# Recognition of an McjB domain by a helical minibinder

A protein surface that mixes hydrocarbon, charged groups and exposed backbone poses a double problem. A partner must cover the nonpolar parts closely while compensating any polar group that it deprives of water. The surface here belongs to the microcin J25-processing protein McjB C-terminal domain-containing protein from Actinomycetes, and its partner is a 67-residue minibinder.

Target sequence: MSVPSVFRQRPRLPLHRRSLPLLAVGAAHLVGRLSPLRIRQILTACSRGARPATYAEAARARGDVVAVSVRCAGQGCLPRSIATALLCRARGTWPTWRTGTRMVPMVAHAWVEAEGRPVDDLPPTPGIPPLITIAPRTRS

Starting binder: SKFVKNAEAAAKSGEPDIIEIFLLSNKPKSKKEAKAAVKVFKKAKDKDAVKAMKEKAKEYGYDLKNQ

Modelled complex:
Amino acid sequence: MSVPSVFRQRPRLPLHRRSLPLLAVGAAHLVGRLSPLRIRQILTACSRGARPATYAEAARARGDVVAVSVRCAGQGCLPRSIATALLCRARGTWPTWRTGTRMVPMVAHAWVEAEGRPVDDLPPTPGIPPLITIAPRTRS
Amino acid sequence: SKFVKNAEAAAKSGEPDIIEIFLLSNKPKSKKEAKAAVKVFKKAKDKDAVKAMKEKAKEYGYDLKNQ
Repeated sequence: MSVPSVFRQRPRLPLHRRSLPLLAVGAAHLVGRLSPLRIRQILTACSRGARPATYAEAARARGDVVAVSVRCAGQGCLPRSIATALLCRARGTWPTWRTGTRMVPMVAHAWVEAEGRPVDDLPPTPGIPPLITIAPRTRS
Repeated sequence: SKFVKNAEAAAKSGEPDIIEIFLLSNKPKSKKEAKAAVKVFKKAKDKDAVKAMKEKAKEYGYDLKNQ
């Protein structure tokens, strides 16, 4: 999804609240450079043992990620979605992570869902079917 | 083939995130399709996509080391 540039409107986090979101963003950029198999393996491992995130928890994590990262606030849907999920995991939860493509025209998107709803900006993500899903797994 | 046309569309986008999502969400049905996708990304001069496509092909038993 191509997200408009809203950098000057991003909420500002106080310094002491930026560290965990910044670590999640850094990790997400590293993970996003890995092969598709490695990405799936890492996110699947992270989803184990975590309770499902509520919508509010996932939305707050997404907001924190956007607040500390210009790329995640803009066109970086893959690192945004991974960072959001990793930040949720650091806080003890996991949202449902999804990604997919639509081919006419070519559109690709990665996002998180909680409580059966996408945690996304307005307007809603155009009908891109989820082709990969990594949901929370609460048993070991 | 549909897989190769999707690879061409992803390469044309020039967006690394789109290419990564294509690789995550699309599966080659044969070694021939995987080889064709490698050629698409080579033509686009996208070394990272070429490497990632070869690694994806290896998951399905297609060794493309000589591509």

All structures are computed, and every change in binding is judged from a predicted interface, with nothing measured at the bench.

At the start, the binder's second helix lies against target residues including Pro36, Ile39, Leu78 and Ala108. Its first helix meets the target's Met103 and Met106, and its fourth reaches Leu37. Each mutant is built on the best design so far, called the template.

## Tryptophan in place of Leu23, alanine in place of Leu24

The predicted grip of this double mutant loosens. In the template, both leucines touch the target's Pro36, and Leu24 also reaches Ile39 and Thr99. The mutant cannot be placed reliably on the target. Crowding by the indole and lost packing at the alanine are both plausible, but their effects cannot be separated. Both leucines stay.

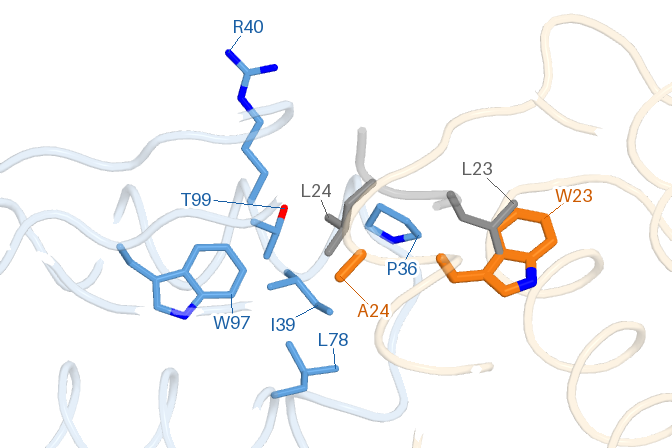
Tryptophan in place of Leu23 and alanine in place of Leu24, with old side chains gray, new ones orange and target residues, including Pro36, Ile39 and Thr99, blue. The close-ups each come from a single predicted structure, whose polar contacts are dashed; only those that persist from model to model count as bonds in the text.

## Valine in place of Leu24

The binder with valine at position 24 is expected to bind less avidly than the template. Its binding geometry is uncertain, but the shorter, β-branched side chain probably cannot match leucine's reach toward the target's Pro36, Ile39 and Thr99. The change is dropped.

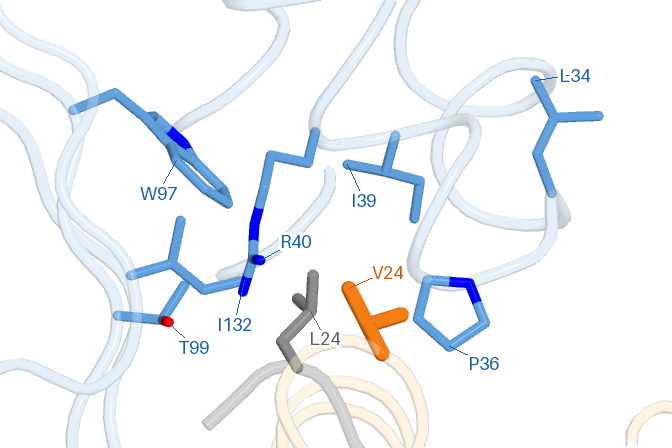
Valine in place of Leu24, near the target's Pro36, Ile39 and Thr99.

## Lysine in place of Ile21, histidine in place of Glu55

With these changes, the binder is predicted to hold the target more loosely. Ile21 rests on the target's Ala108 and His109, whereas Glu55 only grazes Ser35. No dependable arrangement emerges for the mutant. Burying lysine's charge is a likely cost, although histidine may contribute, and neither is kept.

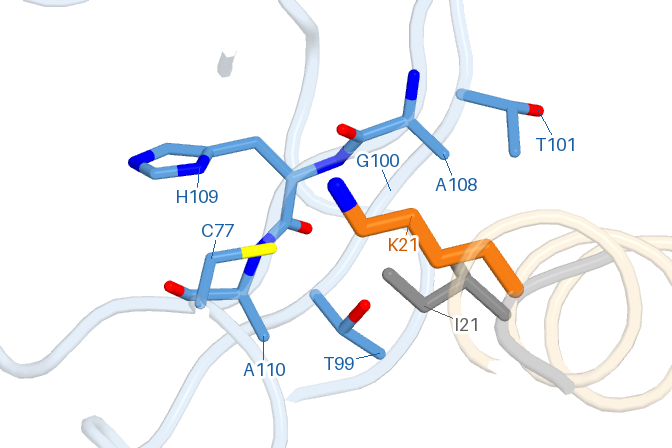
Lysine in place of Ile21, overlaid on the template's pose beside the target's Ala108, His109 and Ala110.

## Leucine in place of Asn6

The modelled grip of the Leu6 mutant tightens. Asparagine touches the target's Met103, while leucine spans Met103 and Met106, whose flexible, nonpolar side chains presumably suit hydrocarbon better than an amide. Elsewhere, the binder's Ser25 gains a hydrogen bond to the target's Thr99, and its Leu24 shifts from Thr99 to Trp97. This mutant becomes the template.

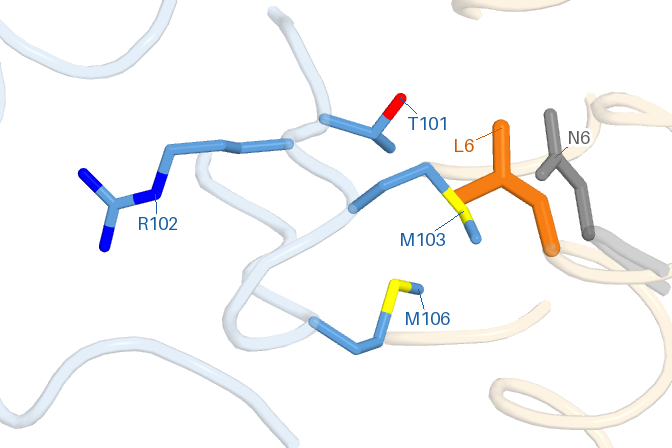
Leucine in place of Asn6, beside the target's Met103 and Met106.

## Tyrosine in place of Asn26, isoleucine in place of Glu55

This mutant is expected to bind far less avidly than the template. In the template, Asn26 hydrogen-bonds to the target's Thr101, and Glu55 to its Ser35. Isoleucine has no polar side chain, and tyrosine carries its hydroxyl much farther out, so both bonds may be forfeited. The mutant's placement is too uncertain to confirm this, and the pair is set aside.

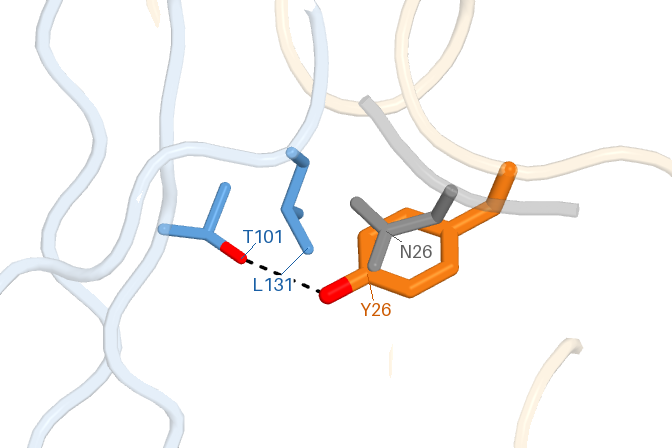
Tyrosine in place of Asn26, near the target's Thr101 and Leu131.

## Serine in place of Ile21

With serine at position 21, computed binding is much looser. Isoleucine sits among the target's Leu78, Ala108, His109 and Ala110. The mutant has no well-defined position, but a small hydroxyl-bearing side chain would probably leave this largely nonpolar space unfilled. Isoleucine remains.

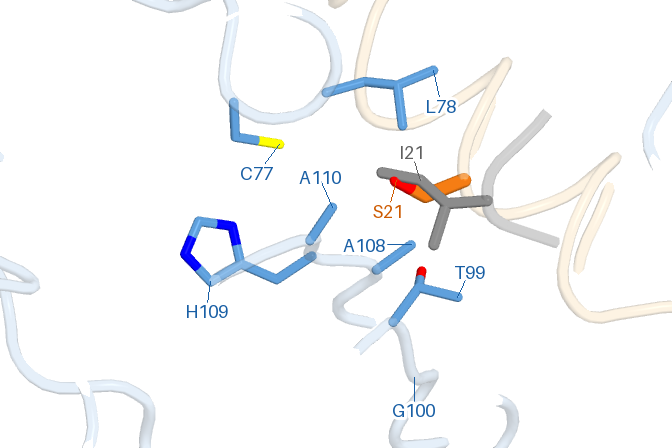
Serine in place of Ile21, among the target's Leu78, Ala108, His109 and Ala110.

## Asparagine in place of Glu20

The predicted grip of the Asn20 mutant tightens. Glutamate lies against the target's Ile39 and Leu78, nonpolar neighbors that offer nothing to a carboxylate. Asparagine instead touches the target's Pro36 and hydrogen-bonds to the backbone of Gly32. The gain plausibly comes from exchanging a poorly accommodated charge for an amide with a partner. The binder's Leu24 also moves from the target's Trp97 to Ile132. The change joins Leu6 in the template.

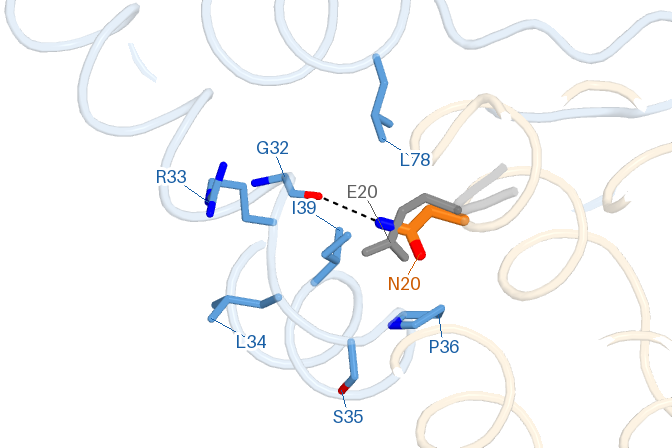
Asparagine in place of Glu20, with the target's Gly32, Pro36, Ile39 and Leu78.

## Glutamine in place of Ile21

The binder with glutamine at position 21 is expected to bind far less avidly than the template. Isoleucine's contacts with the target's Leu78, Ala108 and His109 give way to an unresolved arrangement. Since glutamine is much larger than serine and also fares badly, the site appears to need nonpolar character as well as volume. The template stands.

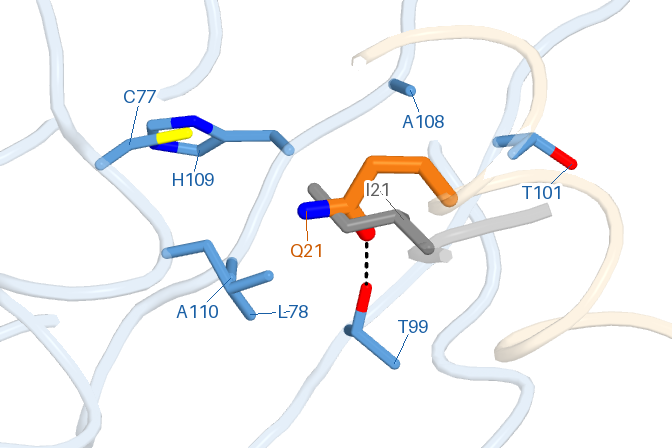
Glutamine in place of Ile21, near the target's Leu78, Ala108 and His109.

## Tyrosine in place of Asp17, glutamine in place of Ser25

For this pair, the prediction is much looser binding. Asp17 forms a salt bridge with the target's Arg71 and touches Leu78. Ser25 nestles against the target's Gly100 and Leu131, hydrogen-bonding to Thr99 and the Gly100 backbone. Either larger replacement could disturb these interactions, and no trustworthy structure of the mutant complex is available to distinguish them. Both are discarded.

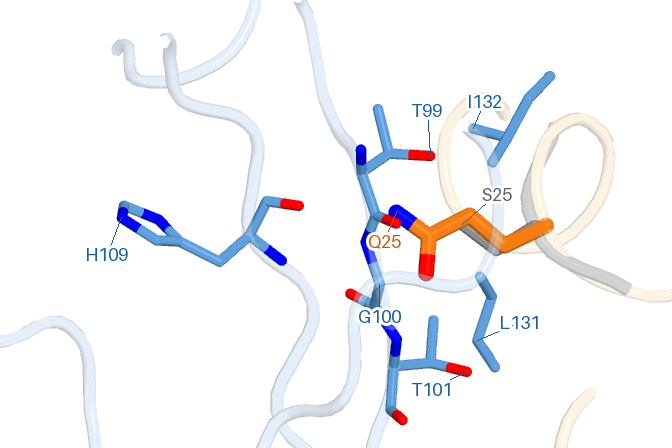
Glutamine in place of Ser25, overlaid on the template's pose near the target's Thr99, Gly100 and Leu131.

## Aspartate in place of Lys2, glutamine in place of Asp17

The computed grip of this double mutant tightens. Lys2 has no lasting contact, and Asp2 merely brushes the target's Met103. Gln17 gives up the salt bridge to the target's Arg71 but hydrogen-bonds to the backbone of Gln75, Cys77 and Leu78, while lying against Gly76 and Leu78. An amide can both donate and accept hydrogen bonds, which suits exposed peptide groups. The contacts suggest a role for glutamine, but neither change is tested alone. Both enter the template.

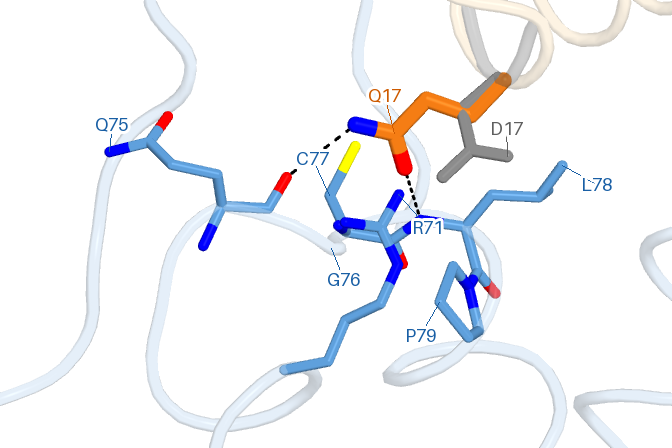
Glutamine in place of Asp17, with the target's Arg71, Gln75, Gly76, Cys77 and Leu78.

## Leucine in place of Lys5

The binder with leucine at position 5 is expected to bind about as avidly as the template. Either side chain leans on the target's Met103, so lysine's methylene groups may already supply all the useful nonpolar contact. Lysine is retained.

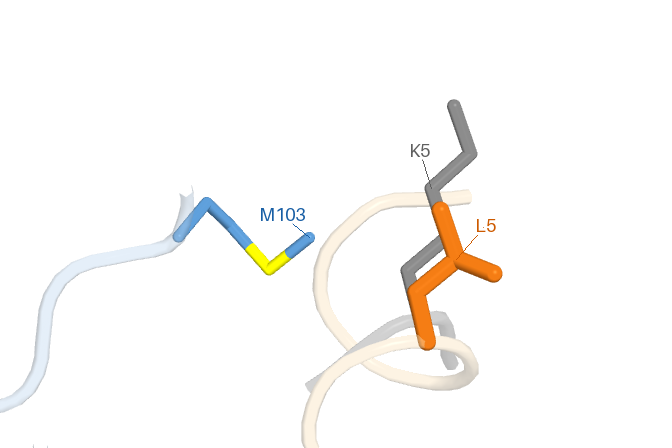
Leucine in place of Lys5, beside the target's Met103.

## Tyrosine in place of Ser25

With tyrosine at position 25, modelled binding is much looser. Serine bonds to the target's Thr99 and Gly100 backbone at close range, where an aromatic ring probably has no room. The mutant finds no convincing orientation and is not carried forward.

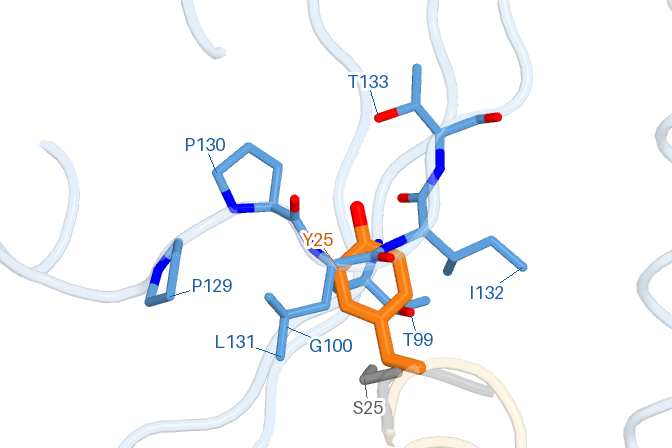
Tyrosine in place of Ser25, overlaid on the template's pose near the target's Thr99, Gly100 and Leu131.

## Threonine in place of Ser25

The predicted grip of the Thr25 mutant loosens sharply. Threonine touches the target's Thr99, Gly100 and Leu131, but bonds to Thr101 instead of Thr99 and the Gly100 backbone. Its added methyl group may force the hydroxyl out of position and disturb the fit nearby. The binder's Ile21 and Ala52 lose the target's Ala110 and Pro36, respectively, and new contacts from its Ile18 to Met106 and Leu24 to Thr99 apparently do not compensate. Serine stays.

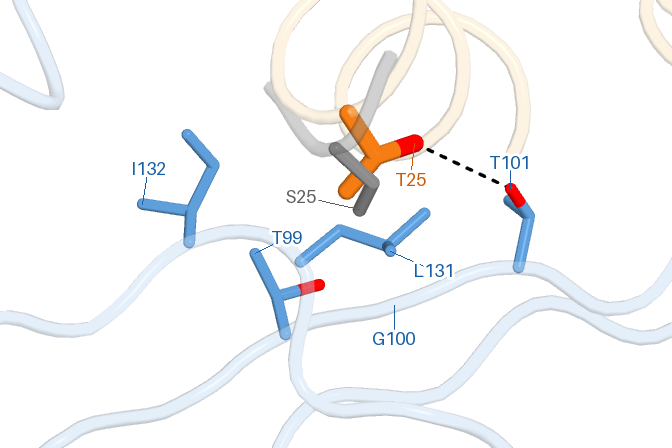
Threonine in place of Ser25, with the target's Thr99, Gly100, Thr101 and Leu131.

## Alanine in place of Ser25

The binder with alanine at position 25 is expected to bind less avidly than the template. Alanine still touches the target's Gly100 but loses serine's hydrogen bonds and the Leu131 contact, while the binder's Ala52 parts from the target's Pro36. The penalty is milder than with threonine or tyrosine, suggesting that excess bulk costs more here than a missing hydroxyl. The template is unchanged.

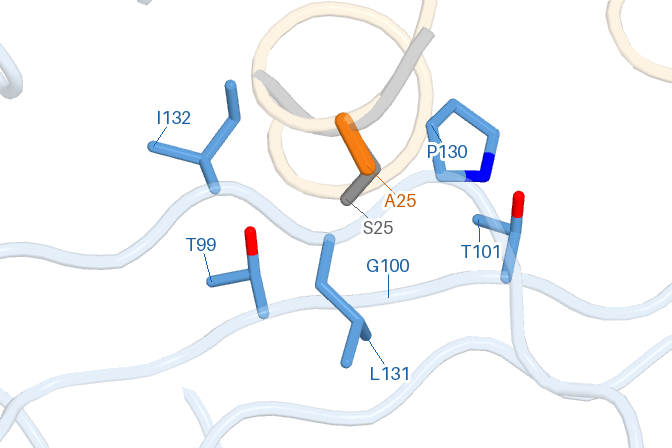
Alanine in place of Ser25, near the target's Thr99, Gly100 and Leu131.

## Isoleucine in place of Leu24, methionine in place of Ser25

Together, these changes give much looser predicted binding. Leu24 fits against the target's Pro36, Ile39 and Ile132, and Ser25 bonds to its Thr99 and Gly100. The mutant's contacts cannot be assigned with confidence. Both β-branching at 24 and bulk at 25 echo earlier losses, so either could be responsible. Neither is adopted.

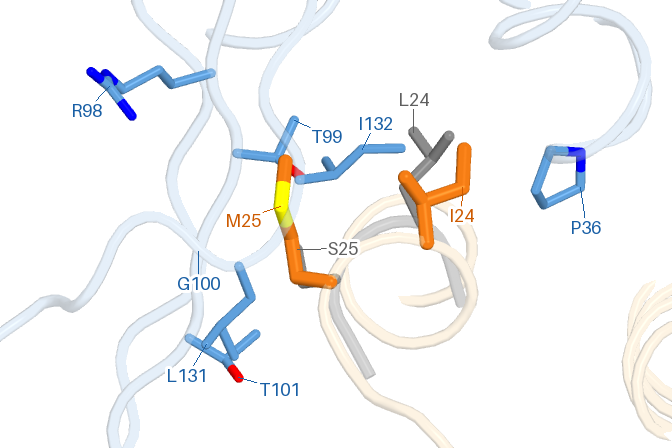
Isoleucine in place of Leu24 and methionine in place of Ser25, overlaid on the template's pose with the target's Pro36, Thr99, Gly100 and Ile132.

## Phenylalanine in place of Leu6

The modelled grip of the Phe6 mutant neither tightens nor loosens appreciably. The ring keeps leucine's contacts with the target's Met103 and Met106 and adds Thr101 and Ala108, while the binder's Asp2 settles against Met103. The contacts do not explain why this broader coverage brings no gain. Leucine remains.

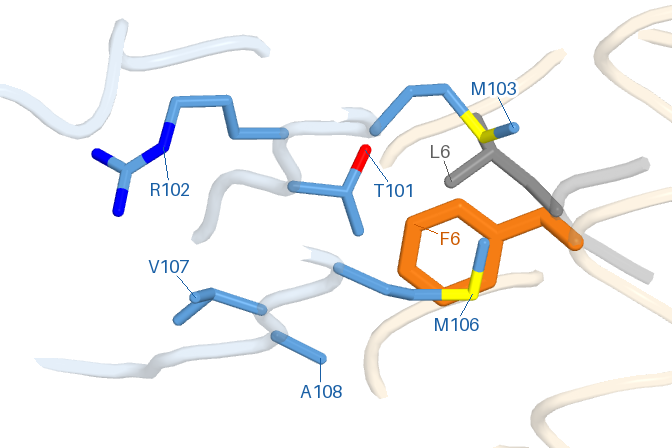
Phenylalanine in place of Leu6, with the target's Thr101, Met103, Met106 and Ala108.

## Glutamate in place of Asn26

The binder with glutamate at position 26 is expected to bind about as avidly as the template. From this loop position, both side chains hydrogen-bond to the target's Thr101, whose hydroxyl seems to accept a neutral or a charged partner. Asparagine is kept.

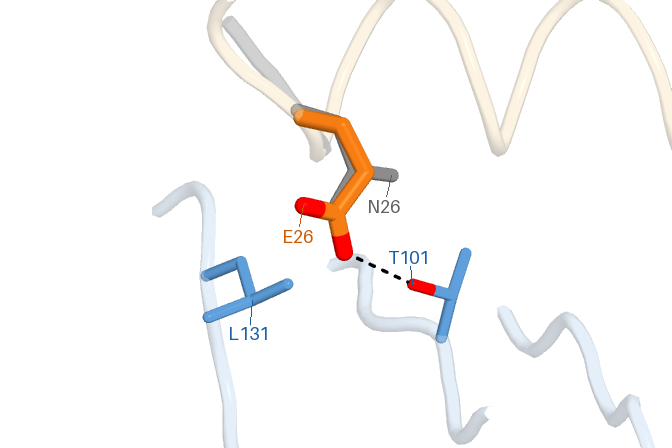
Glutamate in place of Asn26, near the target's Thr101 and Leu131.

## Serine in place of Ile18

With serine at position 18, computed binding is looser. Isoleucine contacts the target's Met1 and Ala108, whereas serine scarcely reaches Ala108. Lost nonpolar packing is the likely cause, and isoleucine stays.

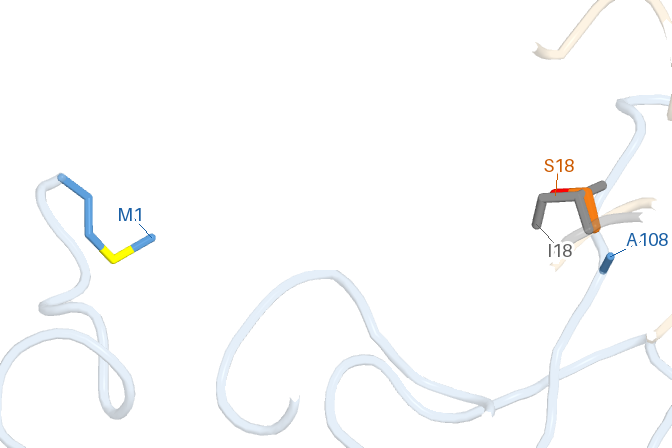
Serine in place of Ile18, with the target's Met1 and Ala108.

## The resulting binder

The best design overall carries aspartate in place of Lys2, leucine in place of Asn6, glutamine in place of Asp17 and asparagine in place of Glu20. It is predicted to bind far better than the starting design, through a confidently modelled interface.

Final binder: SDFVKLAEAAAKSGEPQIINIFLLSNKPKSKKEAKAAVKVFKKAKDKDAVKAMKEKAKEYGYDLKNQ

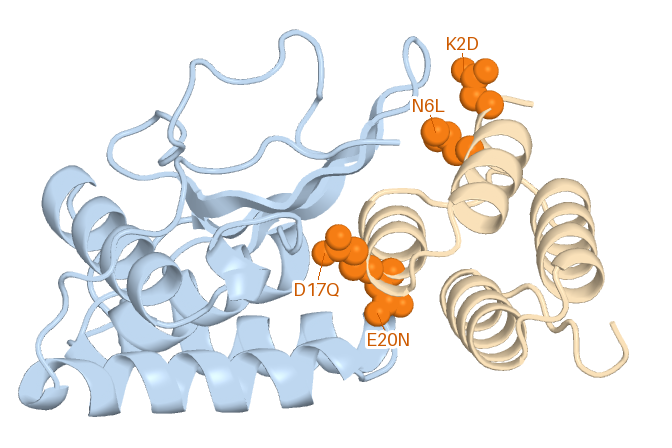
The whole final complex, with the target pale blue, the binder pale orange and the side chains that differ from the start as orange spheres.

## What this target asks of a binder

The predictions favor a second helix that combines nonpolar packing with neutral hydrogen-bonding groups. The binder's Ile21 lies among the target's Leu78, Ala108, His109 and Ala110, its Ile18 covers Met1 and Ala108, and its Leu24 meets Pro36, Ile39 and Ile132. Around them, polar side chains engage the target's backbone: Asn20 at Gly32, Ser25 at Gly100, and Gln17 at Gln75, Cys77 and Leu78, although glutamine's benefit is seen only alongside Asp2.

On the first helix, position 6 favors a hydrophobic residue against the target's Met103 and Met106, with leucine and phenylalanine serving about equally. Binder position 5 accepts lysine or leucine, and position 26 asparagine or glutamate. On the fourth helix, Glu55 bonds to the target's Ser35 and Glu59 pairs with its Arg40, but their individual worth is untested.

The predictions disfavor polar replacements for Ile18 or Ile21, shortening of Leu24, and every tested departure from Ser25, where a small hydroxyl-bearing side chain fits best and even an extra methyl group is costly.